User: The target is a spore coat protein U domain-containing protein from Chitinophagaceae, possibly just one domain of it, and the binder is a nanobody.

Target sequence: MKKILFAALALAGTFQMAQANTLTINNLTNCTLRCGISYYGDVMVPPGLSTYTSTPGNDISSLKLEFLAVNGSYLQLVSGITPSYSSGAGMPSPVCPTPMGYLTLSWAQASPTANATMIIF

Starting nanobody: EVQLVESGGGLVQAGGSLRLSCAASGSDIIRADSRWYRQAPGKQRELVASILLGGYTNYVDSVKGRFTISRDNAENTLYLQMNSLKPEDTAVYYCWDFIFGGGSGAYWGQGTQVTVSS

The two are predicted to dock like this:
């Protein structure tokens, strides 16, 4: 009788590397905007699409937008997985003109580790 | 300039409780991601708990159900409530934050000693 060969599937216990996530910003204004992105740092976000990738284990989940207002103050809006909507309506207007006269951030992210998208308008 | 200062460490009997605090100095800052780390003698610093701007929390398995991370945004203070303490929890505890401020960046506190006697 031949030996019964058990095919032992010896998958070595591999630790999955944490995946980076990506923030895609669609800046629908004609303004280049200073933003602080969680874990990523400070960036200047030009009109149109921009993409920012985190480092593994440091997933992006929030952003601060800073702008110079017509009254000479630097003001800020914060958005992320929460709060996912942030509006500058009722604040002094940005020096850089926008169609609405204020800035709005709209953020979409399914979970803290998922990829994120944000629209600035 | 942002500074992080931990307090609330000390000596406690096993089964006891401590509450750590981490005050952040500075005006017009936002703590985007806040963490507690610990380092036991002869070991690498390890993540204990984290809290994101939106209130999402995460814990290392060994502290789940015993430790609670929280934040008081009005006082700019991060907390770690530590219950049912074990000798294995003995370490220097550090707060860490990613902060939106005049420039965005990460900061460490200097640490507070927690000692749990059996």

Where does the nanobody sit?

Reply: It covers several target strands and nearby loops. Structures and outcomes here all come from computation, with nothing measured in a lab. Numbering runs sequentially along each chain, not by an antibody scheme.

The binder's Asp33 and Arg35 in CDR1 and Trp96 and Phe98 in CDR3 gather around target Tyr39. Binder Phe100 lies across target Gly36 to Ser38 and Ser62 to Lys64, while binder Gly101 and Ser104 hydrogen-bond to target Lys64 and Asp42, respectively. CDR2 meets target Ile81 and Pro112.

User: Taking this nanobody as the parent sequence, what happens with phenylalanine in place of Arg35?

Reply: Arg35 rests against target Tyr39 and hydrogen-bonds to both it and Asn58. The variant ranks far lower, and the prediction cannot place it reliably. A likely reason is that a rigid, nonpolar ring cannot supply arginine's hydrogen bonds.

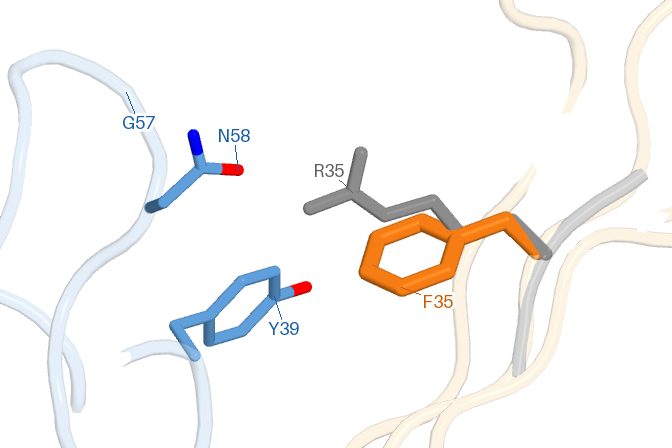
Phenylalanine (orange) in place of Arg35 (gray), overlaid on the parent pose, with target Tyr39, Gly57 and Asn58 in blue. Only one of the repeated predictions is pictured each time, with dashes for its possible hydrogen bonds; the discussion ignores those that don't recur across predictions.

User: What about isoleucine in place of Gly102?

Reply: This CDR3 glycine only grazes target Arg34. Predicted affinity is essentially unchanged, so the parent sequence stays. Isoleucine finds no lasting contact, which suggests that its side chain has nothing to rest against.

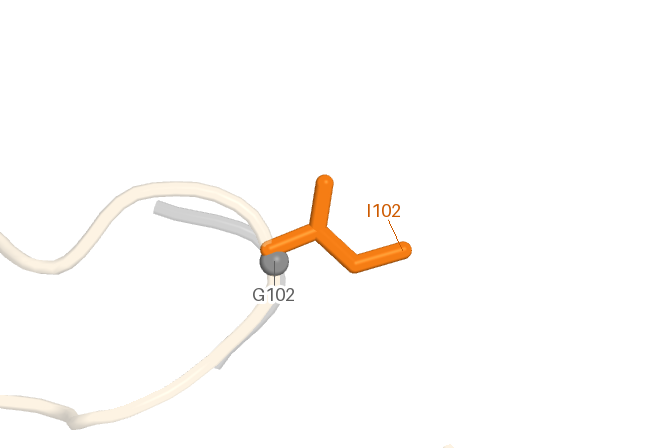
Isoleucine in place of Gly102, with no target residue near enough to draw.

User: And valine in place of Phe98?

Reply: Phe98 lies against target Ser38 and Tyr39. Predicted affinity decreases sharply, and no dependable pose emerges. Valine is still hydrophobic, but probably too short to cover the surface that the aromatic ring does.

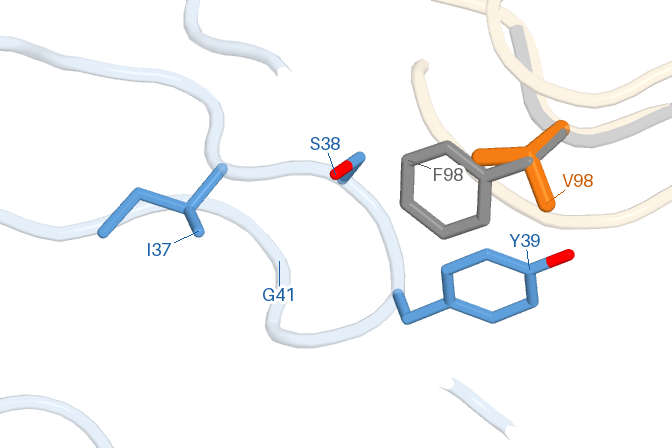
Valine in place of Phe98, overlaid on the parent pose, with target Ile37, Ser38, Tyr39 and Gly41.

User: How does threonine in place of Asp33 fare?

Reply: Asp33 touches target Tyr39 and hydrogen-bonds to it. The change brings a large predicted loss and leaves the binder's placement uncertain. A carboxylate is a good partner for a tyrosine hydroxyl, and neutral, branched threonine may be unable to reproduce that bond.

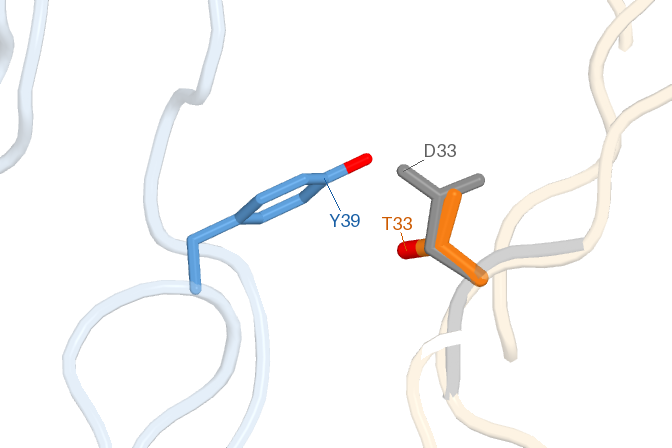
Threonine in place of Asp33, overlaid on the parent pose, with target Tyr39.

User: What does valine in place of Leu53 do?

Reply: Leu53, in CDR2, lightly brushes target Ser62, Val78 and Thr82. The variant is predicted to bind far more weakly and has no reliable pose. Leucine's extra reach may matter, though such faint contacts hardly explain the size of the effect.

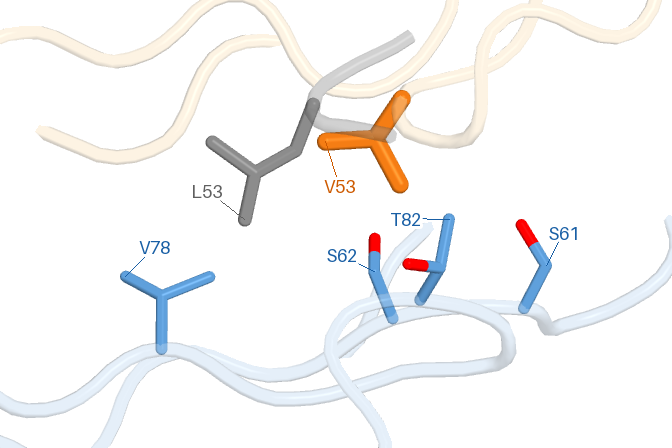
Valine in place of Leu53, with target Ser61, Ser62, Val78 and Thr82.

User: And threonine in place of Ile30?

Reply: Ile30, in CDR1, just reaches target Gln76 and Val78. This variant ranks far lower, and its position on the target is unresolved. A smaller, more polar residue might suit the target valine less well or alter the loop's shape, but the contacts leave the cause open.

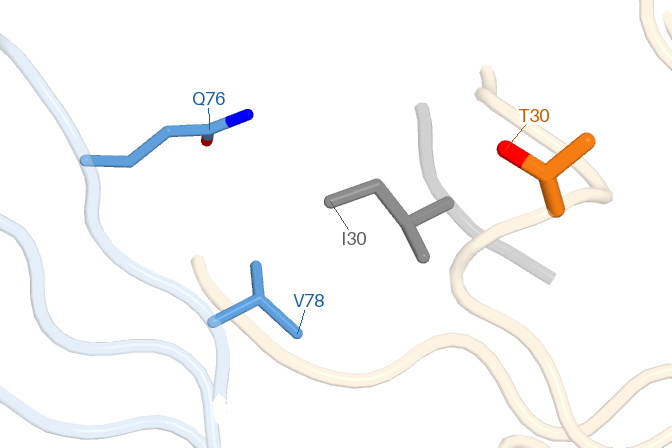
Threonine in place of Ile30, overlaid on the parent pose, with target Gln76 and Val78.

User: What about leucine in place of Gly54?

Reply: Gly54, in CDR2, makes glancing contact with target Thr82. Predicted affinity decreases steeply, with no trustworthy model of the complex. There may be little room for a side chain, or the loop may need a backbone shape that glycine adopts most easily.

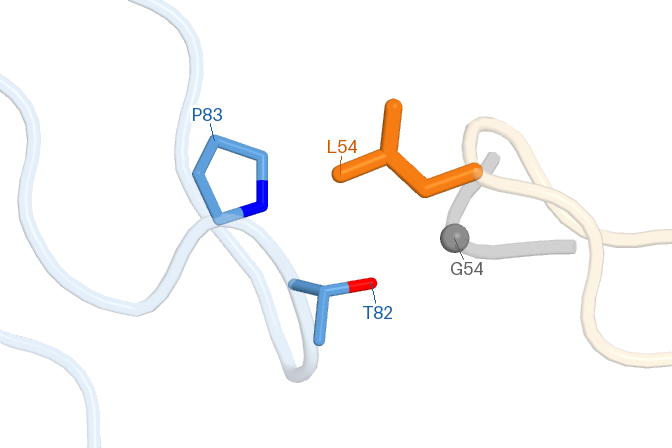
Leucine in place of Gly54, with target Thr82 and Pro83.

User: How about tyrosine in place of Gly103?

Reply: Gly103, in CDR3, skims target Asp42. The variant ranks higher and becomes the parent sequence. Tyrosine touches that aspartate just as lightly, so the contacts do not explain the predicted gain. One possibility is that replacing a glycine steadies a flexible loop.

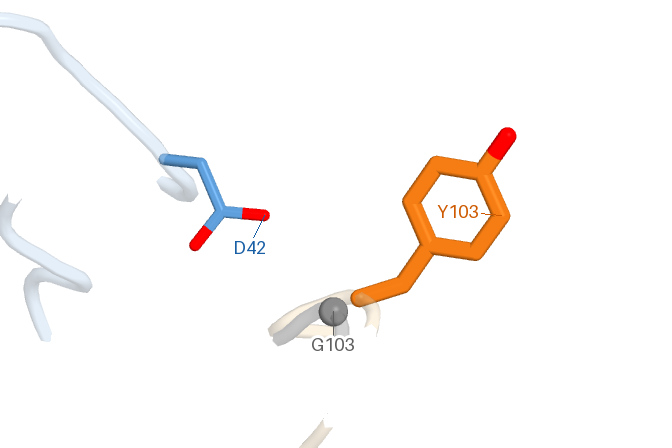
Tyrosine in place of Gly103, with target Asp42.

User: What happens with arginine in place of Gly105?

Reply: This CDR3 glycine has no consistent contact with the target. Predicted affinity increases, and the change joins Tyr103 in the parent sequence. Arginine has no regular partner either, so the effect may be indirect, through a less mobile loop or longer-range attraction to acidic target residues such as Asp42.

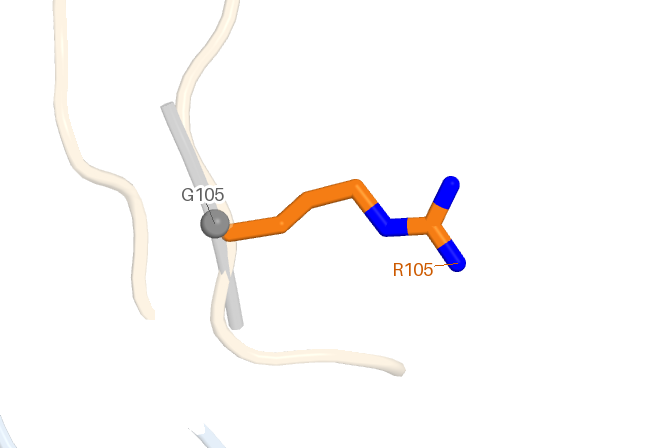
Arginine in place of Gly105, with no target residue near enough to draw.

User: And proline in place of Gly102?

Reply: In the current parent sequence, the backbone of Gly102 hydrogen-bonds to target Arg34. The variant ranks about level, and glycine stays. Proline keeps the same backbone bond. Since isoleucine also makes little difference, the side chain here seems to matter little.

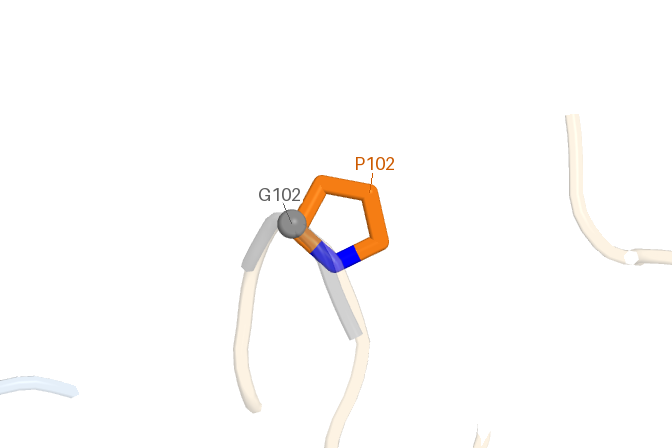
Proline in place of Gly102, with no target residue drawn.

User: What does valine in place of Leu53 do in this parent sequence?

Reply: Leu53 now brushes target Ile81 as well as Ser62, Val78 and Thr82. The variant is predicted to bind more weakly. Valine does settle against target Ser62, but leucine ranks higher in both backgrounds, perhaps because its longer side chain spans this patch better.

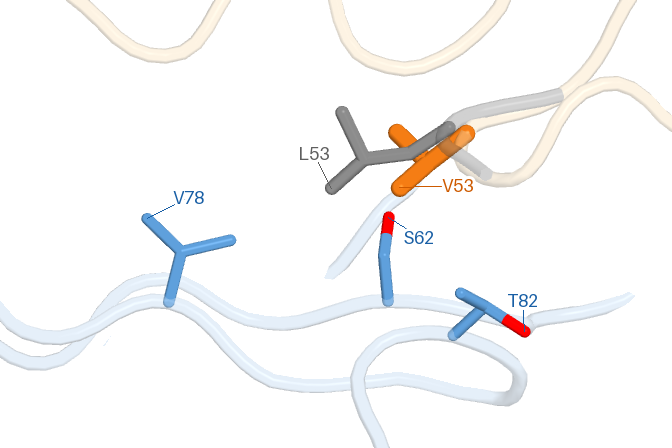
Valine in place of Leu53, with target Ser62, Val78 and Thr82.

User: How does phenylalanine in place of Gly54 fare?

Reply: Gly54 still only grazes target Thr82. The result is a large predicted loss, even though the new ring lies against that threonine. Together with the leucine variant, this suggests that bulk here disturbs the shape or seating of CDR2, at a cost that added contact cannot repay.

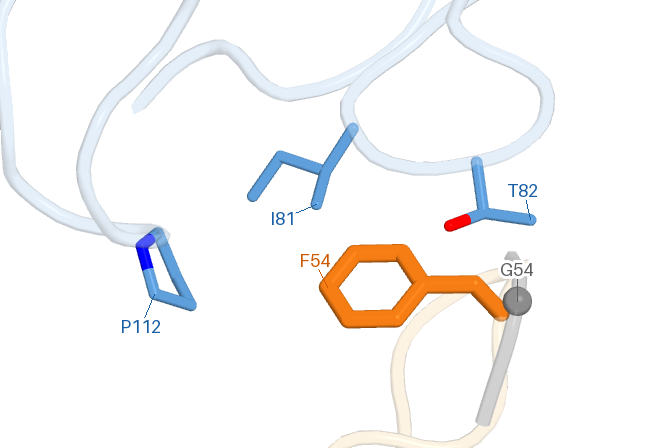
Phenylalanine in place of Gly54, with target Ile81, Thr82 and Pro112.

User: What about isoleucine in place of Trp96?

Reply: Trp96 presses against target Tyr39. Predicted affinity decreases greatly. Isoleucine scarcely reaches the tyrosine, and binder Ser104 loses its packing against target Gly41. Binder Asp33 gains a backbone hydrogen bond to target Tyr39 and binder Leu53 settles onto target Ser62, but these apparently cannot replace the broad indole surface.

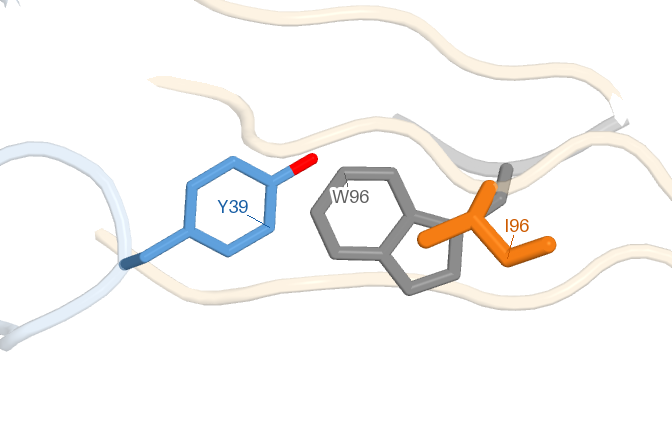
Isoleucine in place of Trp96, with target Tyr39.

User: And isoleucine in place of Arg31?

Reply: Arg31, in CDR1, makes no sustained contact with the target. The variant is predicted to bind more tightly and becomes the parent sequence. Isoleucine has no steady partner either, but binder Leu53 now rests against target Ser62. The change may help the neighboring loops settle, although that same contact appears in the Trp96 variant and so is no guarantee of a predicted gain.

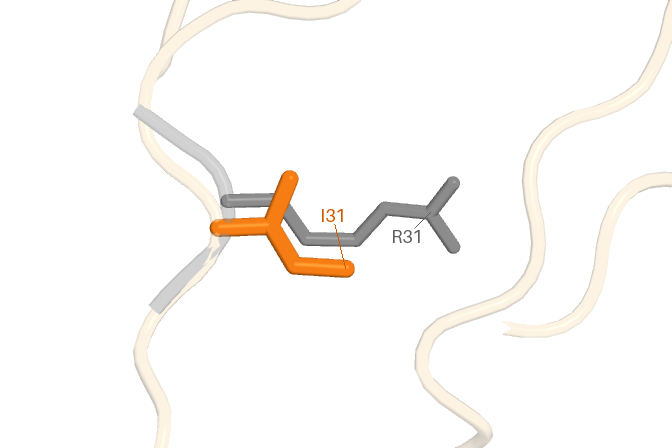
Isoleucine in place of Arg31, with no target residue near enough to draw.

User: What happens with aspartate in place of Leu52?

Reply: Leu52, in CDR2, sits against target Pro112. The variant ranks far lower. Aspartate holds no stable contact, and binder Tyr56 also loses its packing on target Ile81. A short, charged side chain probably suits this nonpolar patch poorly, since it would shed water without gaining a polar partner.

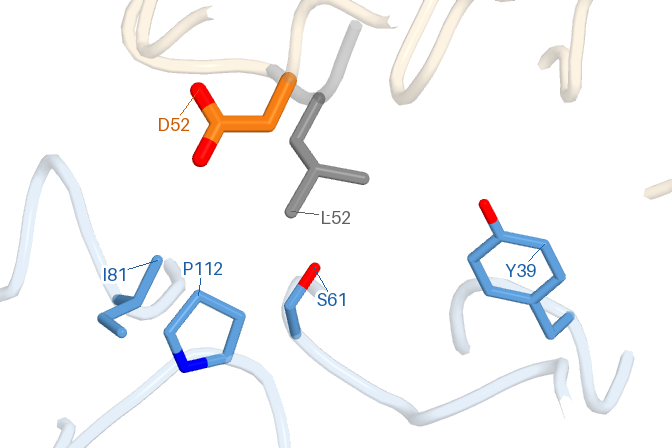
Aspartate in place of Leu52, with target Tyr39, Ser61, Ile81 and Pro112.

User: How about arginine in place of Tyr56?

Reply: Tyr56, also in CDR2, covers target Ile81 and Pro112. The change gives a large predicted loss. Arginine keeps the contact with the proline but not the isoleucine, suggesting that a flat ring bridges the two better than a flexible, charged chain.

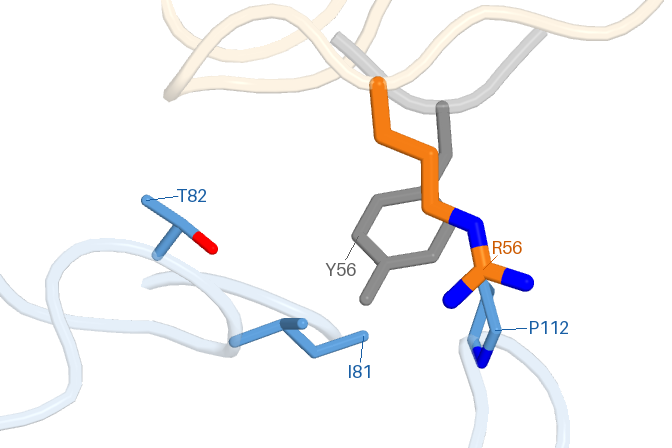
Arginine in place of Tyr56, with target Ile81, Thr82 and Pro112.

User: And methionine in place of Arg35?

Reply: In this parent sequence, Arg35 lies against target Tyr39 and hydrogen-bonds to it, to Asn58 and to the backbone of Gly57. Predicted affinity decreases, so arginine stays. Methionine preserves the packing on the tyrosine but none of the hydrogen bonds. As with phenylalanine, the missing polar tip is the likely cause.

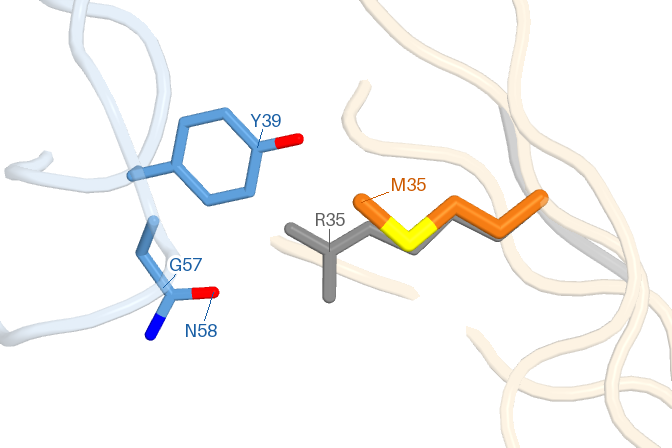
Methionine in place of Arg35, with target Tyr39, Gly57 and Asn58.

User: Which design ranks highest overall?

Reply: It is the one with isoleucine in place of Arg31, tyrosine in place of Gly103 and arginine in place of Gly105. It ranks far higher than the starting nanobody, and its interface is predicted with confidence.

Final sequence: EVQLVESGGGLVQAGGSLRLSCAASGSDIIIADSRWYRQAPGKQRELVASILLGGYTNYVDSVKGRFTISRDNAENTLYLQMNSLKPEDTAVYYCWDFIFGGYSRAYWGQGTQVTVSS

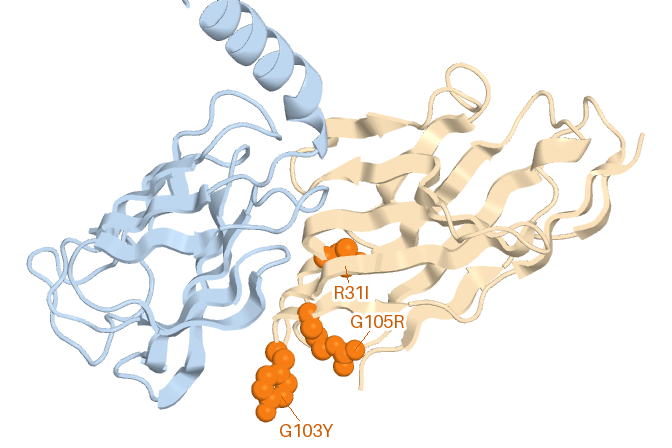
The whole final complex, with the target in pale blue, the binder in pale orange and the binder's Ile31, Tyr103 and Arg105 side chains as orange spheres.

User: What does this target want from a binder?

Reply: The predictions favor surrounding target Tyr39 with both polar and aromatic partners: binder Asp33 and Arg35 for hydrogen bonds, and Trp96 and Phe98 for broad packing. At target Ile81 and Pro112, they favor a hydrophobic Leu52 and an aromatic Tyr56 on the binder. The binder's Ile30, Leu53 and Gly54 are also worth keeping, despite their modest contacts.

Binder Phe100, Ser104 and the backbone at positions 101 and 102 complete the modelled interface. Of these, only position 102 is varied, and it tolerates isoleucine or proline.

The predicted gains come from binder positions that touch the target little or not at all, with isoleucine at 31, tyrosine at 103 and arginine at 105. The predictions argue against shrinking the aromatics at 96 and 98 or the leucine at 53, putting threonine at 30 or 33, making 35 nonpolar, adding bulk at 54, or bringing charge to 52 or 56.